The target is the tRNA threonylcarbamoyladenosine biosynthesis protein TsaE from Gammaproteobacteria.

Target sequence: MKHEACLKNEGETIRFGMILGESLLGGGRVYIKGSLGAGKTTLCRGVLRTFGFFGAVKSPTFTLIEPYELSSGTIYHFDLYRLTDPDELEYIGLDEYFQHGNLCLVEWPEQAGQKLPAADLEIELILKEKARRIILKPKSSKGEDICNSALNSWLKNRRHSERKTFCEYEES

Starting antibody Fv, with heavy (HC) and light (LC) chains each numbered sequentially: VH: QVQLVQSGAEVKKPGASVKVSCKAFGYTFTDHYLHWVRQAPGQGLEWVGWINSKKGKPKYAQKFQGRVTMTRDTSISTAYMELSRLRSDDTAVYYCARLKQRPLKLWLDVWGQGTMVTVSS VL: DIQMTQSPSSVSASVGDRVTIACRASQDIRKYLNWYQQRPGKAPQLLIYAADNLHSGVPSRFSGSGSGTDFTLTINSLQPEDFATYYCQQSATTTLTFGGGTKLEIK

Folding the sequences together gives this model.
């Protein structure tokens, strides 16, 4: 199954995040990879909008974790970019945040080594000129459901001309 | 009652090493990280490092990297801090302190009484 | 590392006075800030955690406030036992940083 989409700009990254968020209202573990500027935090902003948060969303690079305790659910946004030793995750009490029902959005999950619990969904954002290629990799049955629901909703709400990926044109 | 009891005062010459102990009472030793914090006479608090009591893995402040070793013995609920190649500016009271963890809230809730280490020629 | 700056470095006050002590972080640490009291010759003791939560057994004349980079410890109606040194400490990272301390002396 082809689990990818092309996001033409920041607005489409936010919109994809909002759609993804609808599938995450029951919680989940979402690990997001990509280079600096690939749109990881912008995607998270979209997810948080679906949960009802419309304030500024900044990546918690220094604090590692930003909590959002909303009426729609509890979300923990991680940024592990500056993590130098994965064992430091035990220091902050990692297991508490990954309890059932919580949504964990983790930027730079590769910095944790093997200290993170298994993902439901892994996401990779790849910069392609002015666009982003988003790749969804389900890692659990819950992740499969999230991935399929989000991609089906994304494709259903697009015009025919918008369904053709801008990113694929560059492969030549 | 929860308590941390440290070893007694030490007098050392420059170039020597010192090993300070911190014995835990009244709680499950392996459930909490332990921090080491020092205070030179008339000065403020300076973090030296912490140890994961369960796994024995430490983290050190950059200033002490290469001179400090933190260990523990879970069978006697005791943590150790060893500082080598002592200098006169290592003269300080050395404290151990227990990390208390709550979701998104971390603090040092129980402190040992302190161990005076004096380094003089 | 996150730098913590306390002011003033010392303050003279009388029993019954209201005193405020400031702590500033070099970066946004939200509410990840603790306050400790150290009486002469004694180990530090926790006073306030997470910016504004009183530790068990701490008198209600103590209060903390602030978030982000600017924090305040307030002592209302000073008592003789409150003459001590006060330290702030950031808990936003896994490495600890203390403020330089504020010595509260009897006038």
């Amino acid at each position: 199954m082809k689990h990818e989409a092309c996001l033409k700009n920041e607005g489409e990254t936010i919109r994809f995040g909002m759609i993804l968020g609808e599938s995450l209202l029951g919680g989940g573990r979402v690990y997001i990879k990509g280079s600096l500027g690939a749109g990881k935090t912008t995607l998270c902003r979209g997810v948080l909008r679906t949960f009802g948060f419309f304030g500024a969303v900044k990546s918690p690079t220094f604090t590692l974790i930003e909590p959002y305790e909303l009426s729609s659910g509890t979300i923990y946004h991680f940024d592990l970019y500056r993590l130098t030793d994965p064992d430091e995750l035990e220091y902050i009490g990692l297991d508490e945040y990954f309890q059932h029902g919580n949504l964990c959005l983790v930027e730079w999950p590769e910095q944790a080594g093997q200290k993170l619990p298994a993902a439901d969904l892994e996401i990779e954002l790849i910069l392609k000129e002015k666009a982003r290629r988003i790749i969804l990799k389900p890692k659990s049955s819950k992740g499969e459901d999230i991935c399929n629901s989000a991609l089906n909703s994304w494709l259903k709400n697009r015009r025919h001309s918008e369904r053709k990926t801008f990113c694929e044109y560059e492969e030549s | 009652q929860v308590q941390l009891v440290q070893s007694g005062a030490e007098v050392k010459k420059p170039g020597a090493s010192v090993k300070v102990s911190c014995k835990a009472f009244g709680y499950t030793f392996t459930d909490h990280y332990l921090h080491w914090v020092r205070q030179a006479p008339g000065q403020g608090l300076e973090w030296v490092g912490w140890i994961n009591s369960k796994k024995g893995k430490p983290k050190y402040a950059q200033k002490f990297q290469g001179r400090v070793t933190m260990t523990r013995d879970t069978s006697i609920s005791t943590a150790y801090m060893e500082l080598s190649r002592l200098r006169s500016d290592d003269t300080a009271v050395y404290y151990c302190a227990r990390l208390k963890q709550r979701p998104l809230k971390l603090w040092l809730d129980v402190w040992g009484q302190g161990t005076m280490v004096t380094v003089s020629s | 590392d996150i730098q913590m700056t306390q002011s003033p470095s010392s303050v003279s006050a009388s029993v019954g006075d209201r005193v405020t002590i400031a702590c500033r972080a070099s970066q946004d640490i939200r509410k990840y800030l603790n306050w400790y009291q150290q009486r002469p010759g004694k180990a530090p003791q926790l006073l306030i955690y997470a910016a504004d939560n009183l530790h068990s057994g701490v008198p209600s004349r103590f209060s903390g406030s602030g978030s982000g980079t600017d924090f305040t410890l307030t002592i209302n109606s000073l008592q003789p036992e409150d003459f001590a040194t006060y330290y702030c400490q950031q808990s936003a990272t896994t490495t600890l940083t203390f403020g330089g301390g504020t010595k509260l002396e009897i006038k």

All structures and effects on binding here were computed, and none was measured.

## Mutant 1: HC W50K and LC T94Q

W50K in CDR-H2 together with T94Q in CDR-L3 scored far below the starting design, which remained the parent sequence. HC Trp50 and LC Thr94 had both rested against target Tyr91, and the threonine also hydrogen-bonded to target Glu88. The model could not place the mutant reliably, so there were no new contacts to read. Trading a broad aromatic face for a flexible, charged lysine may have hurt, as may the longer glutamine, but their effects could not be separated.

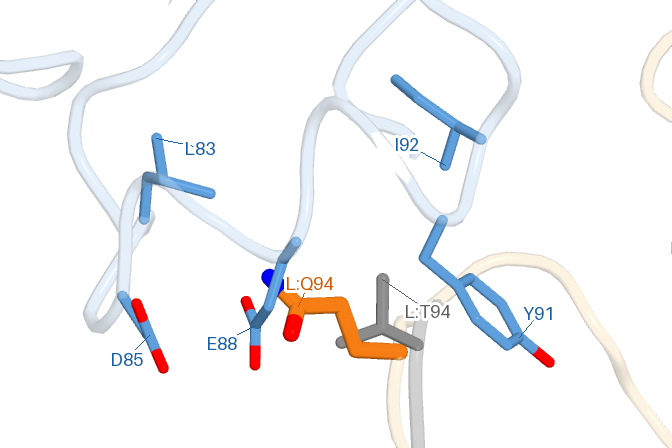
LC T94Q overlaid on the parent's pose, with the old side chain gray, the new one orange, and target Leu83, Asp85, Glu88, Tyr91 and Ile92 blue. The close-ups each come from a single predicted structure, whose polar contacts are dashed; only those that persist from model to model count as bonds in the text.

## Mutant 2: LC T93Y

T93Y in CDR-L3 came out about level with the parent sequence and was not kept. Threonine had only grazed target Phe62 and Tyr91. Tyrosine reached target Leu64 and formed hydrogen bonds to target Glu88 and the Arg82 backbone. The contacts did not explain why these additions brought no advantage.

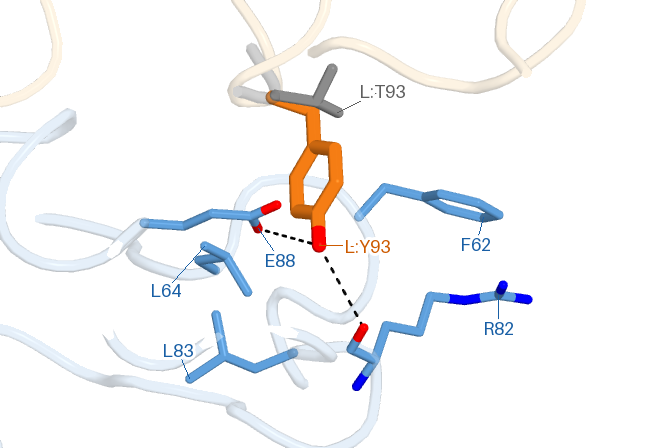
LC T93Y with target Phe62, Leu64, Arg82, Leu83 and Glu88.

## Mutant 3: HC Y33F

The calculation favored Y33F in CDR-H1, and this mutant became the parent sequence. Removing the hydroxyl cost a hydrogen bond to the backbone of target Tyr91, but the ring stayed against that residue and now met target Glu90 too.

Elsewhere, HC Pro103 gained contact with target Tyr97 and HC Leu104 with target Tyr76, while LC Tyr32 hydrogen-bonded to the backbone of target Ile65. HC Lys59 lost its packing against target Glu88 but kept the salt bridge. The smaller ring may have let the whole interface settle a little differently.

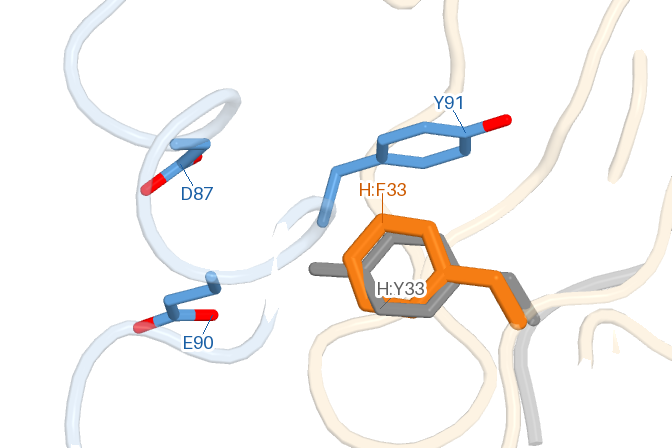
HC Y33F beside target Asp87, Glu90 and Tyr91.

## Mutant 4: HC K59T and HC Q101Y

With K59T in CDR-H2 and Q101Y in CDR-H3, the antibody was far less likely to bind, by the model, and both changes were dropped. HC Lys59 had paired with target Glu88, and HC Gln101 had hydrogen-bonded to the backbone of target Glu90 and Tyr91. No trustworthy complex emerged for the mutant. The lost charge pair, a rigid ring crowding the target backbone, or both could have been responsible.

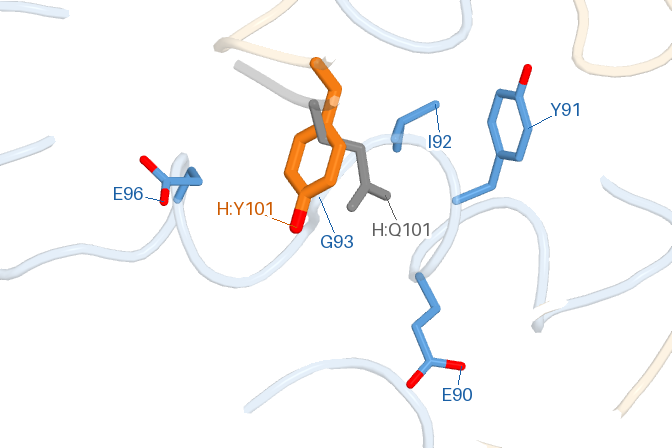
HC Q101Y with target Glu90, Tyr91, Ile92, Gly93 and Glu96.

## Mutant 5: LC R30P

R30P in CDR-L1 made no real difference to the prediction, so the parent sequence stood. Arginine had lain against target Glu66 and formed a salt bridge with it, whereas proline only brushed target Thr63. That charge pair seemed dispensable, as salt bridges often are when water competes for both partners.

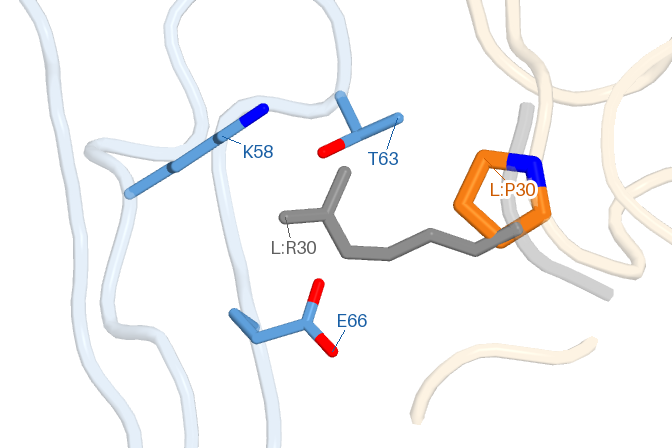
LC R30P with target Lys58, Thr63 and Glu66.

## Mutant 6: HC Q101R and LC A92V

The mutant carrying Q101R in CDR-H3 and A92V in CDR-L3 was expected to be a stronger binder, and both changes were carried forward. HC Arg101 gave up glutamine's hydrogen bonds to the target backbone and lay along target Ile92 and Gly93. LC Val92 sat against target Phe62 and Thr63, which alanine had hardly reached. Meanwhile, HC Leu106 lost contact with target Tyr91. Both new side chains added packing, so this mutant alone could not assign the credit.

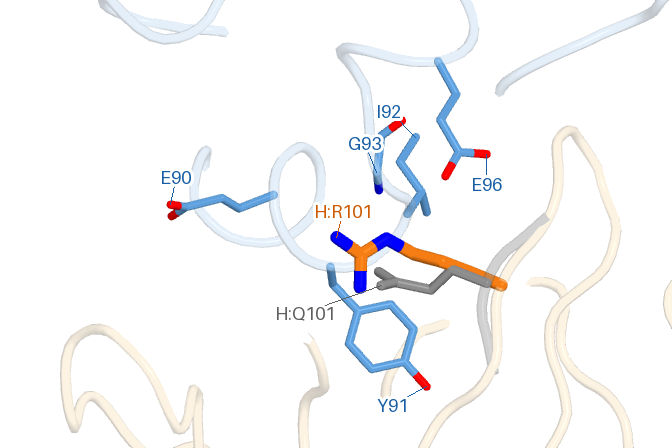
HC Q101R alongside target Glu90, Tyr91, Ile92, Gly93 and Glu96.

## Mutant 7: LC T94S

T94S in CDR-L3 scored above the parent sequence and was adopted. By this stage, LC Thr94 still touched target Glu88 and Tyr91 but no longer made its original hydrogen bond to the glutamate. Serine restored that bond and stayed against the tyrosine. HC Leu106 also shifted from target Ile92 back to Tyr91, and LC Thr93 lost contact with target Phe62. Shedding the methyl group plausibly gave the hydroxyl room to orient toward the carboxylate.

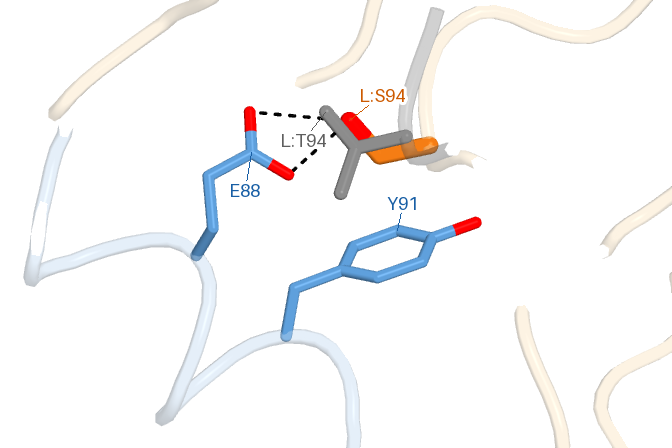
LC T94S next to target Glu88 and Tyr91.

## Mutant 8: LC V92M

The calculation was essentially indifferent to V92M in CDR-L3, and valine stayed. Methionine gave up valine's packing against target Phe62 and Thr63, keeping only a glancing contact with the latter. Framework residue LC Ile2 also came away from target Phe62. This suggested that close packing on that patch contributed little.

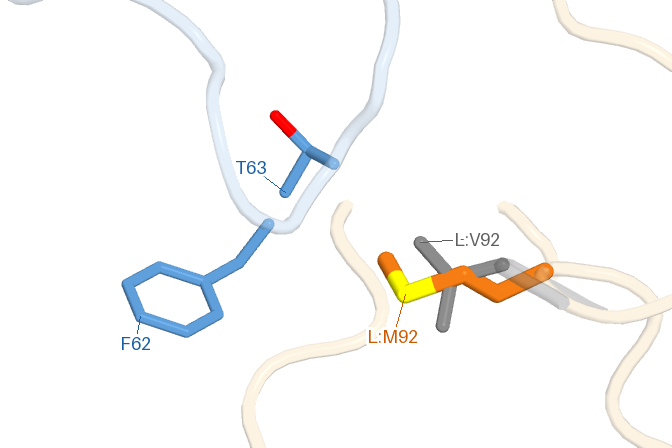
LC V92M with target Phe62 and Thr63.

## Mutant 9: HC R101Q

The reversion R101Q in CDR-H3 was strongly disfavored by the calculation, so arginine was retained. In the parent sequence, HC Arg101 covered target Ile92 and Gly93 and by now also hydrogen-bonded to the backbone of target Tyr91. Glutamine bonded to the backbone of both target Glu90 and Tyr91 but lost that packing. New contacts from HC Leu106 to target Ile92 and LC Tyr32 to target Thr63 did not compensate.

This single change isolated the arginine and pointed to it as the likely source of the gain in mutant 6. Its long side chain, and perhaps its positive charge near an acidic stretch, apparently mattered more than an extra hydrogen bond.

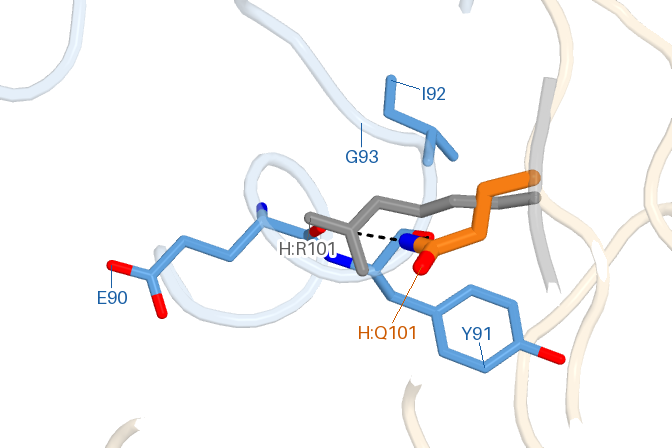
HC R101Q with target Glu90, Tyr91, Ile92 and Gly93.

## Mutant 10: LC I29T

I29T in CDR-L1 left the antibody about as likely to bind, by the model, and was not taken up. Neither side chain made a consistent contact with the target, which fit the neutral result.

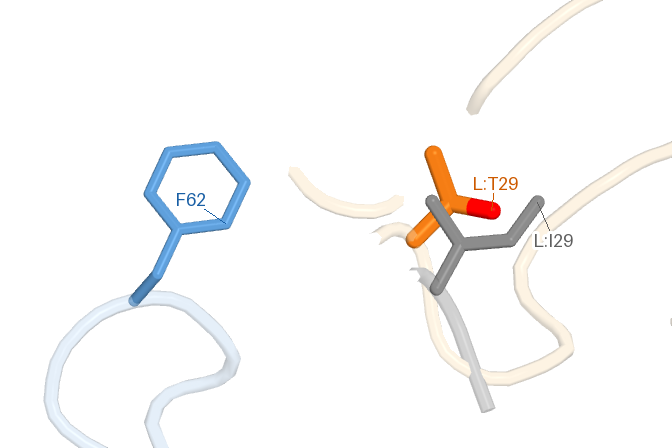
LC I29T shown with target Phe62.

## Mutant 11: HC K57N

K57N in CDR-H2 scored roughly on a par with the parent sequence, which was left unchanged. Lysine had leaned on target Asp87 and formed a salt bridge, while asparagine hydrogen-bonded to the same residue. A neutral polar partner appeared to serve about as well as a charged one.

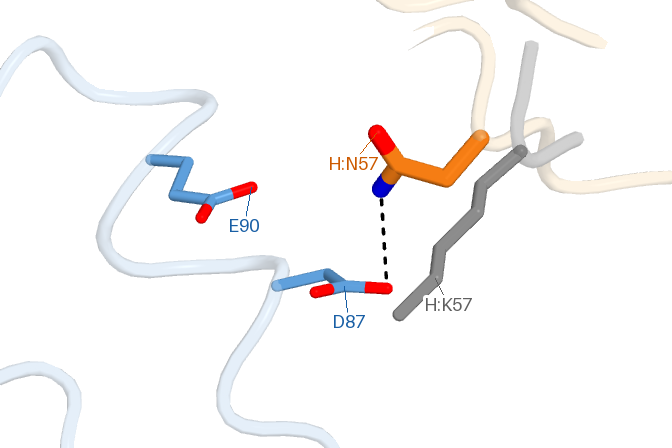
HC K57N near target Asp87 and Glu90.

## Mutant 12: HC L106W

A weaker binder was expected from L106W in CDR-H3, and the change was discarded. Leucine had packed against target Tyr91, but tryptophan contacted target Ile92 instead. The indole was perhaps too bulky for leucine's place beside the tyrosine.

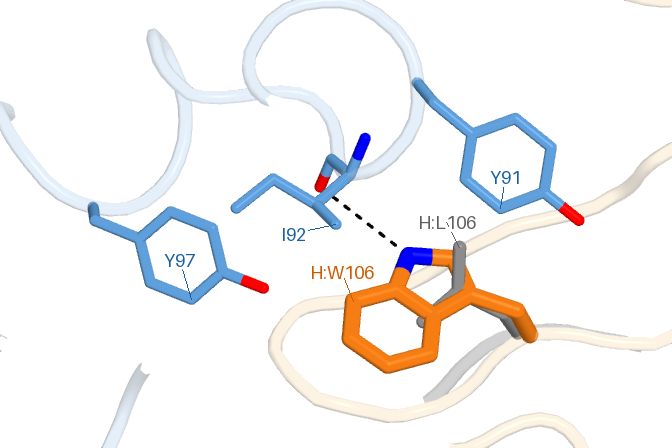
HC L106W with target Tyr91, Ile92 and Tyr97.

## Mutant 13: LC R30W

R30W in CDR-L1 scored below the parent sequence and was set aside. Arginine had touched target Thr63 and paired with Glu66, whereas tryptophan lay against target Pro67. Proline had removed the same salt bridge without penalty in an earlier parent, so the large ring was a likelier cause than the missing charge.

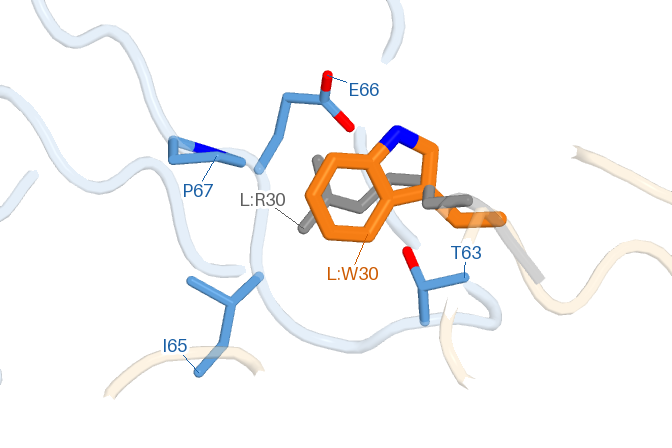
LC R30W beside target Thr63, Ile65, Glu66 and Pro67.

## Mutant 14: LC S94L

By the model, S94L in CDR-L3 made binding far less likely, and serine stayed. Leucine touched target Leu64, Glu88 and Tyr91, and new packing appeared between HC Trp50 and target Glu88 and between LC Arg30 and target Glu66. However, serine's hydrogen bond to target Glu88 was gone. Pressing a larger, nonpolar group against that carboxylate probably cost more than the added contacts returned.

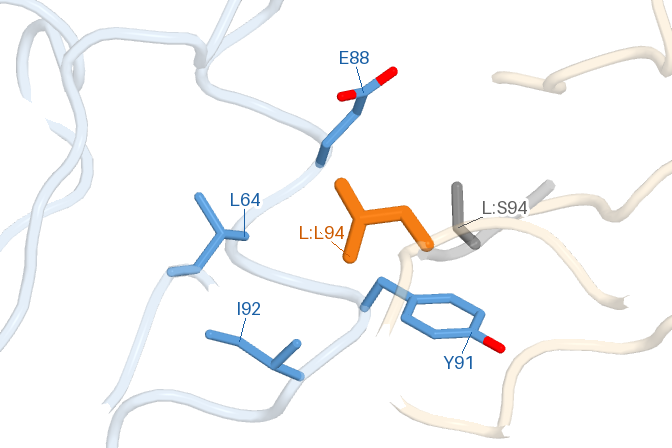
LC S94L among target Leu64, Glu88, Tyr91 and Ile92.

## The final design and what TsaE wants from a binder

The best design was mutant 7, carrying HC Y33F, HC Q101R, LC A92V and LC T94S. It scored far above the start, and its interface was predicted with moderate confidence.

Final sequence: VH: QVQLVQSGAEVKKPGASVKVSCKAFGYTFTDHFLHWVRQAPGQGLEWVGWINSKKGKPKYAQKFQGRVTMTRDTSISTAYMELSRLRSDDTAVYYCARLKRRPLKLWLDVWGQGTMVTVSS VL: DIQMTQSPSSVSASVGDRVTIACRASQDIRKYLNWYQQRPGKAPQLLIYAADNLHSGVPSRFSGSGSGTDFTLTINSLQPEDFATYYCQQSVTSTLTFGGGTKLEIK

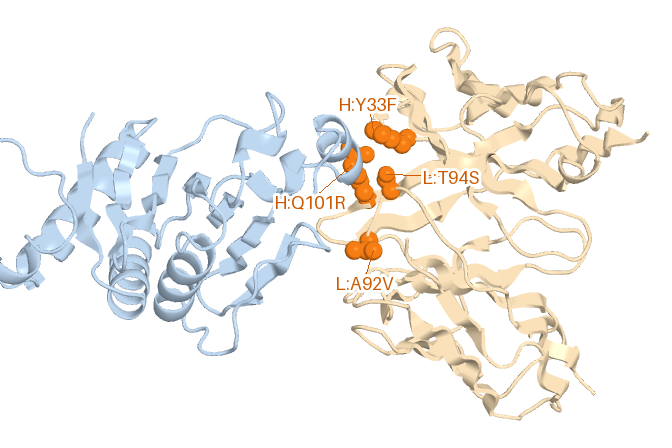
The final complex, with TsaE pale blue, the antibody pale orange and side chains that differ from the start as orange spheres.

The modelled interface centered on target Tyr91, surrounded by HC Phe33, His35, Trp50, Leu99 and Leu106 and LC Ser94. HC Lys55, Lys57 and Lys59 paired with target Glu90, Asp87 and Glu88, respectively. HC Pro103 and Leu104, which were never varied, covered a second patch around target Ile65, Pro67 and Tyr97.

The predictions favored a largely nonpolar pocket for target Tyr91, with phenylalanine over tyrosine at HC 33 and leucine at HC 106. They also favored arginine at HC 101 to reach target Ile92 and Gly93, and a small hydroxyl side chain at LC 94 to meet target Glu88. The single changes tried at HC 57 and LC 29, 92 and 93 mattered little. The calculations argued against tryptophan at HC 106 or LC 30, leucine at LC 94 and glutamine at HC 101, and against the pairs HC W50K with LC T94Q and HC K59T with HC Q101Y.